The target is a secretion protein from Burkholderiaceae, possibly one domain of a longer chain: MDDTIRSPAGGDPVRRYLAARGLDTRLAHFEGSEFVLGRRVEWGELELSYRFQDGVVFICSVESLRPPEGIGGAVKRLVELLLDIAHEVPEVKEIRGLVTDDAGDREQRIARVRLKQVLMAEGAIEVEYDGARWLSLKVRS
The starting binder is a nanobody, numbered sequentially from its first residue: DVQLVESGGGLVQPGGSLRLSCAASESIANYFFMAWYRQGPGEQRELVAVISSPGWISYADSVKGRFTISRDNAKNMVYLLMSNLRPEDTAVYYCNRRYNAPWGQGTQVTVSS

Every structure and every outcome below was computed, with the effect of each change inferred from how a structure prediction model judged the interface, and nothing was measured in the laboratory.

### Round 1: F33->S

The first substitution, F33->S, fell in CDR1. In the starting design, the binder's F33 lay against F30 and L37 of the target, an aromatic ring among hydrophobic side chains.

The change was strongly disfavored by the calculation, so the starting design remained the current lead. The model could not place S33 reliably against the target. A likely reason is that serine is too small and too polar to replace the hydrophobic surface that phenylalanine offered F30 and L37.

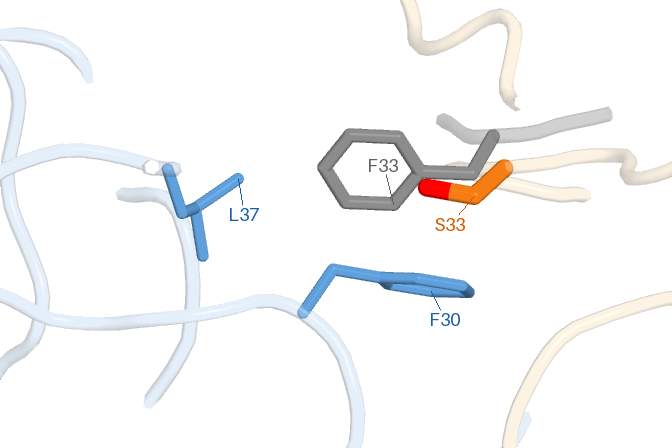
The F33->S substitution near target residues F30 and L37, with the old side chain in gray, the new one in orange and the target's residues in blue. Here and below, any dashes link polar atoms that lie close in one sampled model; the text goes by what most predictions agree on, which may be fewer bonds.

### Round 2: S58->T

S58->T changed a CDR2 residue. The binder's S58 rested against the target's F35. Threonine keeps the hydroxyl group and adds a methyl.

The calculation was indifferent, and the current lead stayed in place. T58 kept the contact with F35 and its side chain gained a hydrogen bond to the backbone of the target's V36, while the binder's N30 newly touched T100. Perhaps the added polar contact merely offset the cost of taking the hydroxyl out of water.

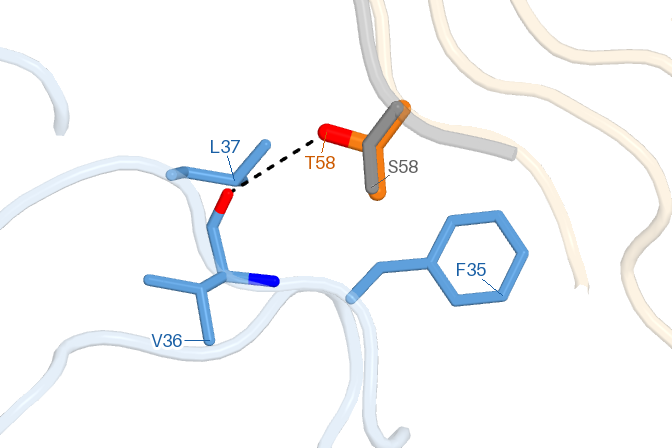
The S58->T substitution beside target residues F35, V36 and L37.

### Round 3: F33->I and V50->L

Two substitutions were made together. F33->I, in CDR1, replaced the ring that met the target's F30 and L37 with a branched aliphatic chain. V50->L, in CDR2, lengthened a side chain that touched the target's F30 and F35.

The pair was favored by the calculation and became the current lead, so both changes were carried forward. I33 kept its predecessor's contacts with F30 and L37. L50 held on to F30 and F35 and also reached L37. The extra hydrophobic contact from the longer leucine may have helped, but the two effects were never separated.

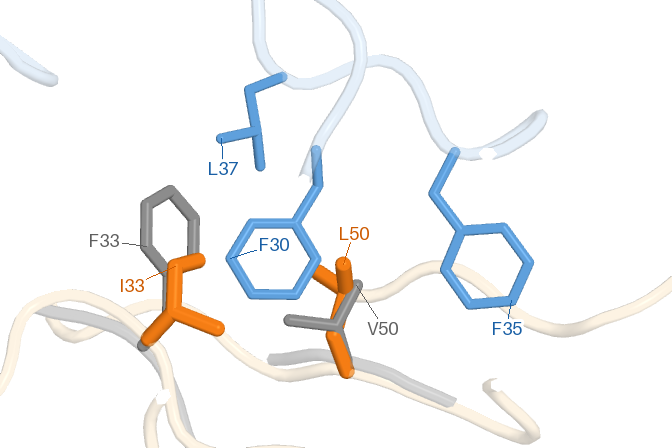
The F33->I and V50->L substitutions around target residues F30, F35 and L37.

### Round 4: F32->L

F32->L altered the CDR1 residue next to I33. The binder's F32 had touched C60, L98 and W134 of the target.

This too was favored by the calculation, and L32 was carried into the current lead. The contacts do not explain why. L32 still met C60 and L98 but no longer touched W134, and elsewhere the binder's W56 lost its hydrogen bond to the target's Q53. On paper the interface had shrunk, a reminder that a contact tally and a predicted preference can disagree.

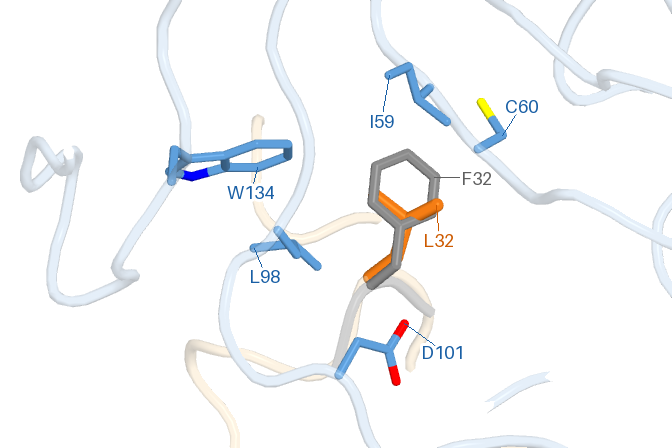
The F32->L substitution near target residues I59, C60, L98, D101 and W134.

### Round 5: L32->Y and W56->R

This round paired L32->Y in CDR1 with W56->R in CDR2. L32 touched the target's C60 and L98, while the binder's W56 covered R51, F58 and C60.

The pair was strongly disfavored by the calculation, and the current lead was kept. The whole binder shifted on the target. Y32 moved to F35, L37 and R51, and R56 formed a salt bridge with D2 while touching M1 and F35. I33 gained a contact with F35, but A29 lost G131, and N30 lost its hydrogen bonds to T100 and to the backbone of R133. The new salt bridge evidently did not make up for the rest, though the pairing leaves unclear which substitution did more harm.

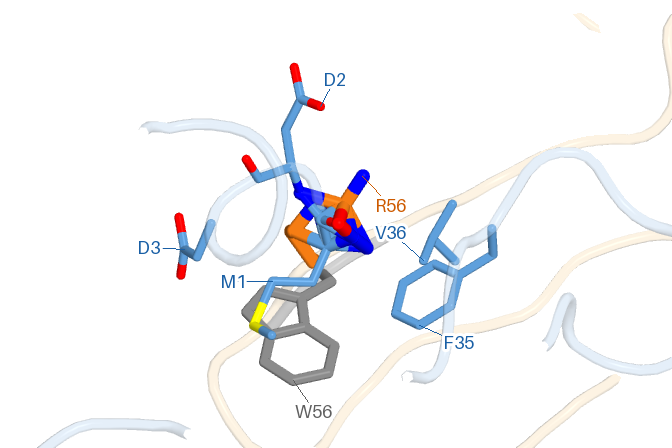
The W56->R substitution near target residues M1, D2, D3, F35 and V36, with the old binder laid onto the new pose.

### Round 6: L50->K

L50->K put a positive charge in CDR2, where the binder's L50 had been in contact with F30, F35 and L37 of the target.

The substitution was strongly disfavored by the calculation, and L50 stayed. The model found no dependable position for K50. The probable cause is the cost of bringing a charged side chain into a hydrophobic cluster.

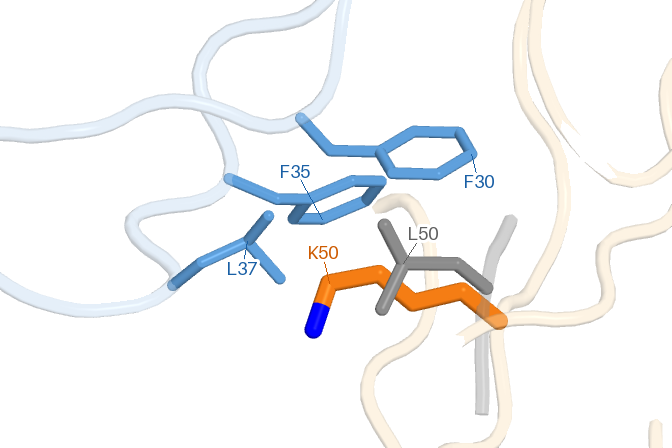
The L50->K substitution facing target residues F30, F35 and L37.

### Round 7: A29->Y and L32->S

Both substitutions here were in CDR1. A29->Y enlarged a small residue that sat against the target's G131 and A132, and L32->S shortened the one that met C60 and L98.

Together they were strongly disfavored by the calculation, leaving the current lead unchanged. The binder shifted again. Y29 now touched R133 instead of G131 and A132, and S32 had only a faint contact with L98. W56 gained L37 and N73 gained G131, but N30 lost its hydrogen bond to the backbone of R133. Bulk at 29 and lost hydrophobic surface at 32 could each have contributed; the round cannot divide the blame.

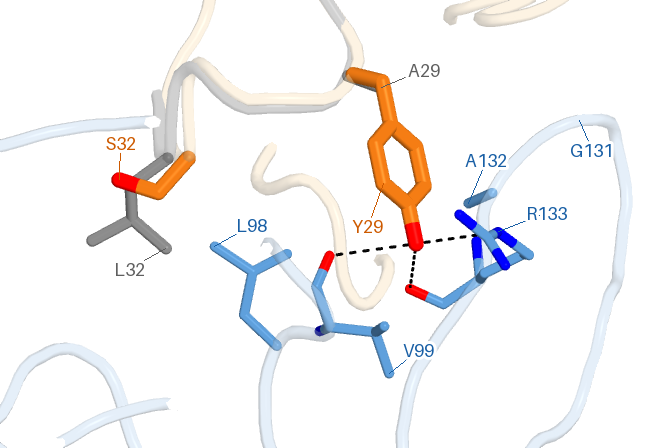
The A29->Y and L32->S substitutions near target residues L98, V99, G131, A132 and R133, with the old binder laid onto the new pose.

### Round 8: I33->R

I33->R returned to the CDR1 position facing the target's F30 and L37, this time with a long, positively charged side chain.

It was strongly disfavored by the calculation, and I33 was retained. R33 still touched both F30 and L37, so the contact partners alone do not account for the result. Nearby, N30 lost its hydrogen bond to T100, L50 its contact with L37, and W56 its contact with C60. The likely problem is a charge held against hydrophobic neighbors.

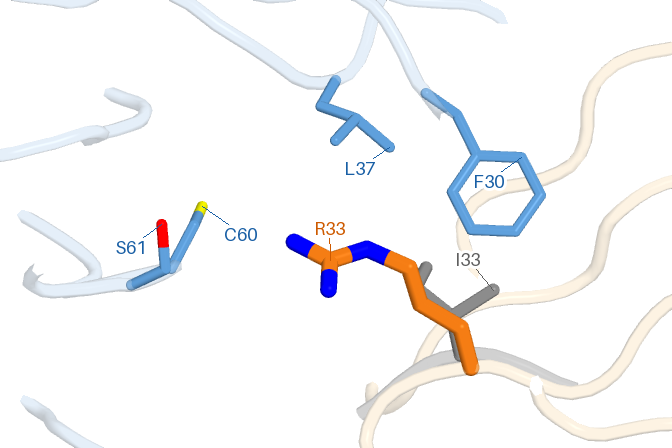
The I33->R substitution near target residues F30, L37, C60 and S61.

### Round 9: L32->Q

L32->Q exchanged the CDR1 leucine, which met the target's C60 and L98, for a polar side chain of similar length.

The calculation disfavored it, though less severely than I33->R, and L32 remained. Q32 kept both contacts and even added a hydrogen bond to the backbone of C60, while A60 of the binder lost F35. One hydrogen bond probably could not repay the cost of burying a polar amide.

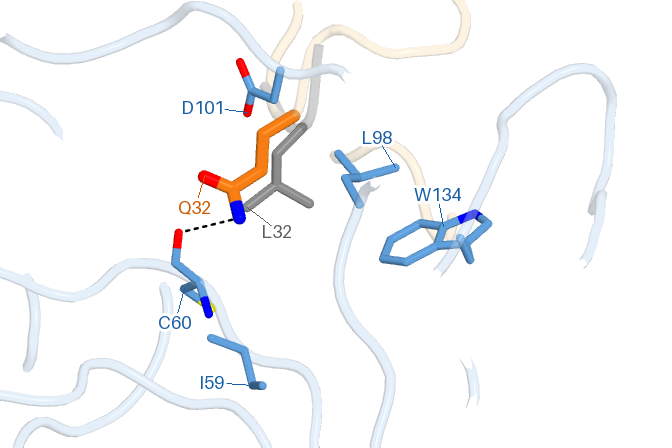
The L32->Q substitution near target residues I59, C60, L98, D101 and W134.

### Round 10: R98->H

R98->H was a CDR3 change. In the current lead, the binder's R98 lay against A103 of the target.

The outcome was a tie by the calculation, so R98 was kept. H98 touched F30 as well as A103 and formed a hydrogen bond to D101. Its neighbor R97 gained a salt bridge with D101, and both R97 and Y99 gained contact with A103. The contacts do not explain why these additions brought no predicted benefit.

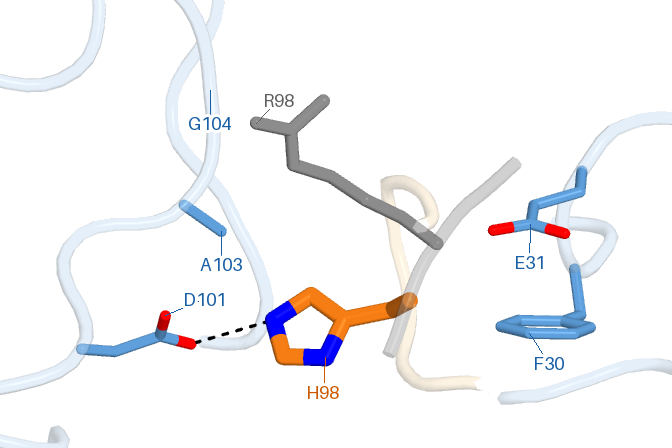
The R98->H substitution near target residues F30, E31, D101, A103 and G104.

### Round 11: L32->T

L32->T tested a shorter, partly polar side chain at the CDR1 position that met the target's C60 and L98.

It was strongly disfavored by the calculation, and L32 held its place. T32 made only slight contact with C60 and L98, and N30 lost its hydrogen bond to the backbone of R133. Threonine probably offers too little hydrophobic surface here.

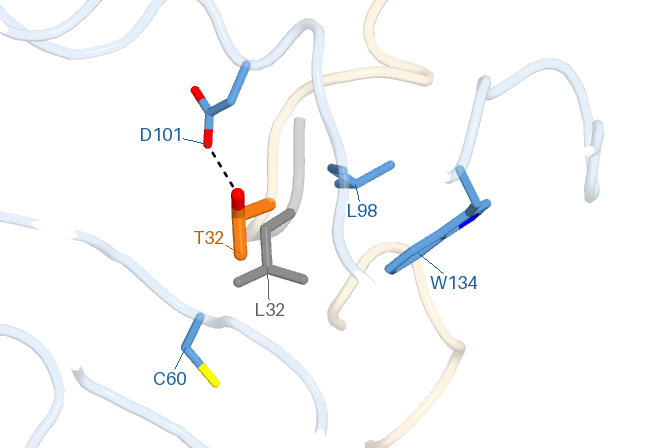
The L32->T substitution near target residues C60, L98, D101 and W134.

### Round 12: W56->Q

W56->Q changed the CDR2 tryptophan on its own. This large aromatic residue lay over R51, F58 and C60 of the target.

The change was strongly disfavored by the calculation, and W56 stayed. Q56 kept R51 and its side chain gained a hydrogen bond to the backbone of V36, but F58 and C60 were left without their partner. The loss of broad aromatic surface is the likely reason.

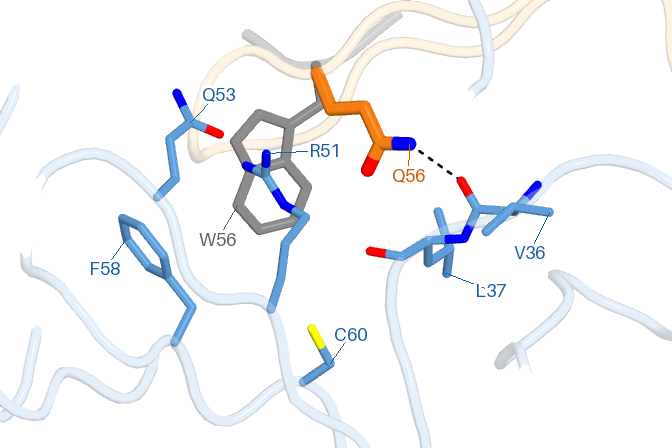
The W56->Q substitution near target residues V36, L37, R51, Q53, F58 and C60.

### Round 13: S58->A

S58->A removed the hydroxyl from the CDR2 residue resting on the target's F35.

The calculation rated the variant level with the current lead, which was kept. A58 still touched F35, although N30 lost its hydrogen bond to T100. The serine hydroxyl, then, seems to contribute little at this spot.

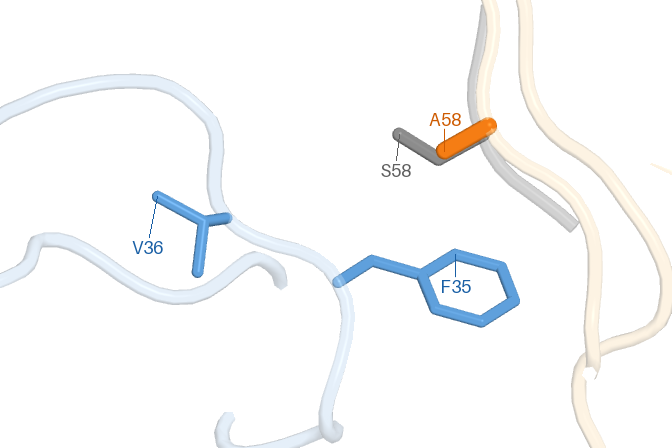
The S58->A substitution beside target residues F35 and V36.

### Round 14: S58->I

S58->I placed a larger, wholly hydrocarbon side chain at the same CDR2 position, again facing the target's F35.

This one was favored by the calculation, and I58 joined the current lead. F35 was still its only listed partner, and N30 again lost its hydrogen bond to T100. The gain plausibly reflects more hydrophobic surface against the phenylalanine ring, which neither alanine nor threonine supplies to the same extent.

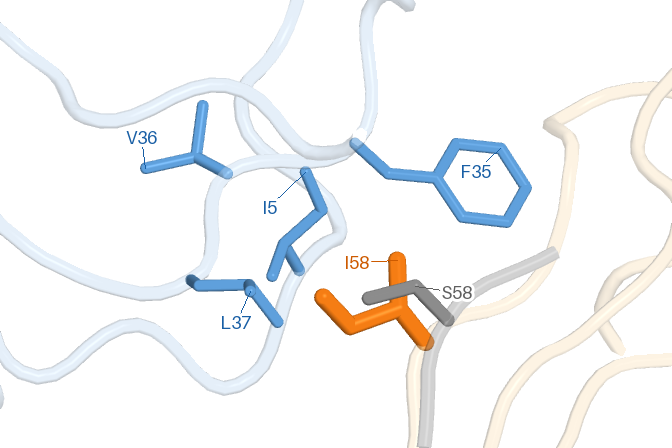
The S58->I substitution near target residues I5, F35, V36 and L37.

### Round 15: L50->Q

L50->Q brought an uncharged polar side chain to the CDR2 position that touched F30, F35 and L37 of the target.

It was strongly disfavored by the calculation, so L50 was kept. As with lysine, the model could not place the new side chain with confidence. Since glutamine carries no charge, polarity alone appears to be poorly tolerated here.

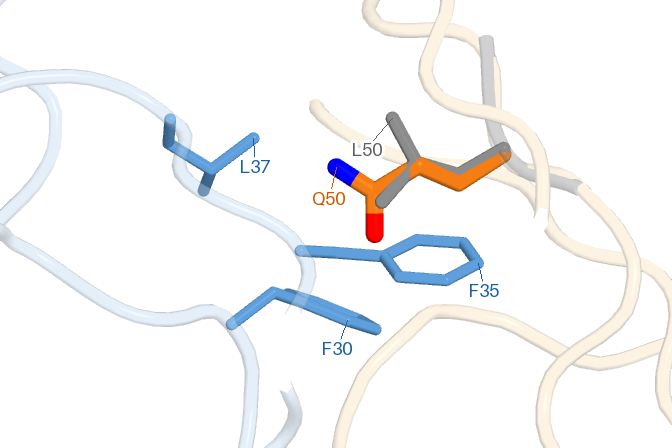
The L50->Q substitution facing target residues F30, F35 and L37, with the variant laid onto the earlier design's pose.

### Round 16: L32->E and R97->H

L32->E put a negative charge in CDR1 in place of the leucine that met C60 and L98. R97->H, in CDR3, replaced an arginine that formed a salt bridge with the target's D102.

The pair was strongly disfavored by the calculation, and the current lead stood. The binder shifted: E32 kept only L98, and H97 made just slight contact with F30 and E31. W56 gained L37, and I58 gained L37 and R51, but A29 lost G131 and A132, and N30 lost its hydrogen bond to the backbone of R133. A buried acidic group and a missing salt bridge are both plausible causes, not separated here.

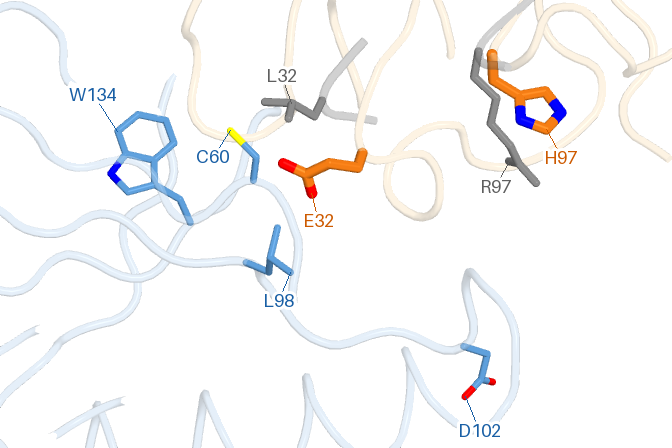
The L32->E and R97->H substitutions near target residues C60, L98, D102 and W134.

### What this target wants from a binder

The best design overall was the one reached in round 14, carrying F32->L, F33->I, V50->L and S58->I, and the calculation strongly favored it over the start: DVQLVESGGGLVQPGGSLRLSCAASESIANYLIMAWYRQGPGEQRELVALISSPGWIIYADSVKGRFTISRDNAKNMVYLLMSNLRPEDTAVYYCNRRYNAPWGQGTQVTVSS

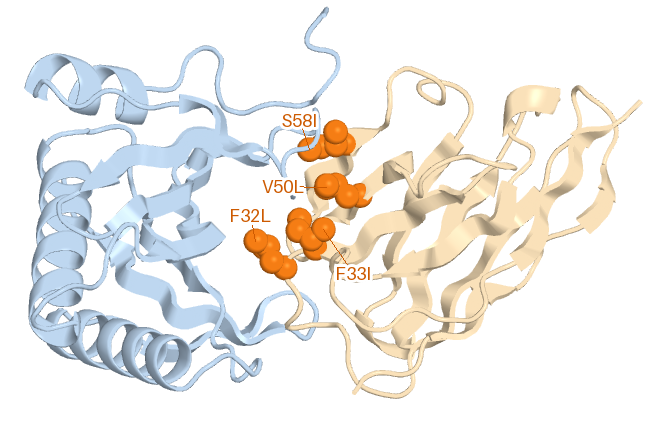
The whole final complex, with the target in pale blue, the binder in pale orange and the side chains that differ from the start shown as orange spheres.

The predictions favor a hydrophobic center. Position 33 should carry a hydrophobic side chain against the target's F30 and L37; serine and arginine both fared badly. Position 50 calls for the same against F30, F35 and L37, where lysine and glutamine failed. Isoleucine at 33 and leucine at 50 arrived together, so their separate merits remain unknown.

At position 32, leucine suits C60 and L98. It was preferred to phenylalanine, and glutamine and threonine were each disfavored alone. Position 56 wants the broad aromatic surface of tryptophan over R51, F58 and C60. Position 58 is more forgiving: serine, threonine and alanine were equivalent, while isoleucine against F35 was better.

Around this center, the binder's R97 and R98 both form salt bridges with D102 in the final model. Histidine at 98 was tolerated, whereas histidine at 97 was tried only alongside another change. A29 fits against G131 and A132, and the one larger residue tried there also came with a second substitution, so the case for keeping it small is tentative.

Above all, the predictions advise against placing polar or charged groups at 32, 33 and 50, even when they offer a new hydrogen bond or preserve the old contacts.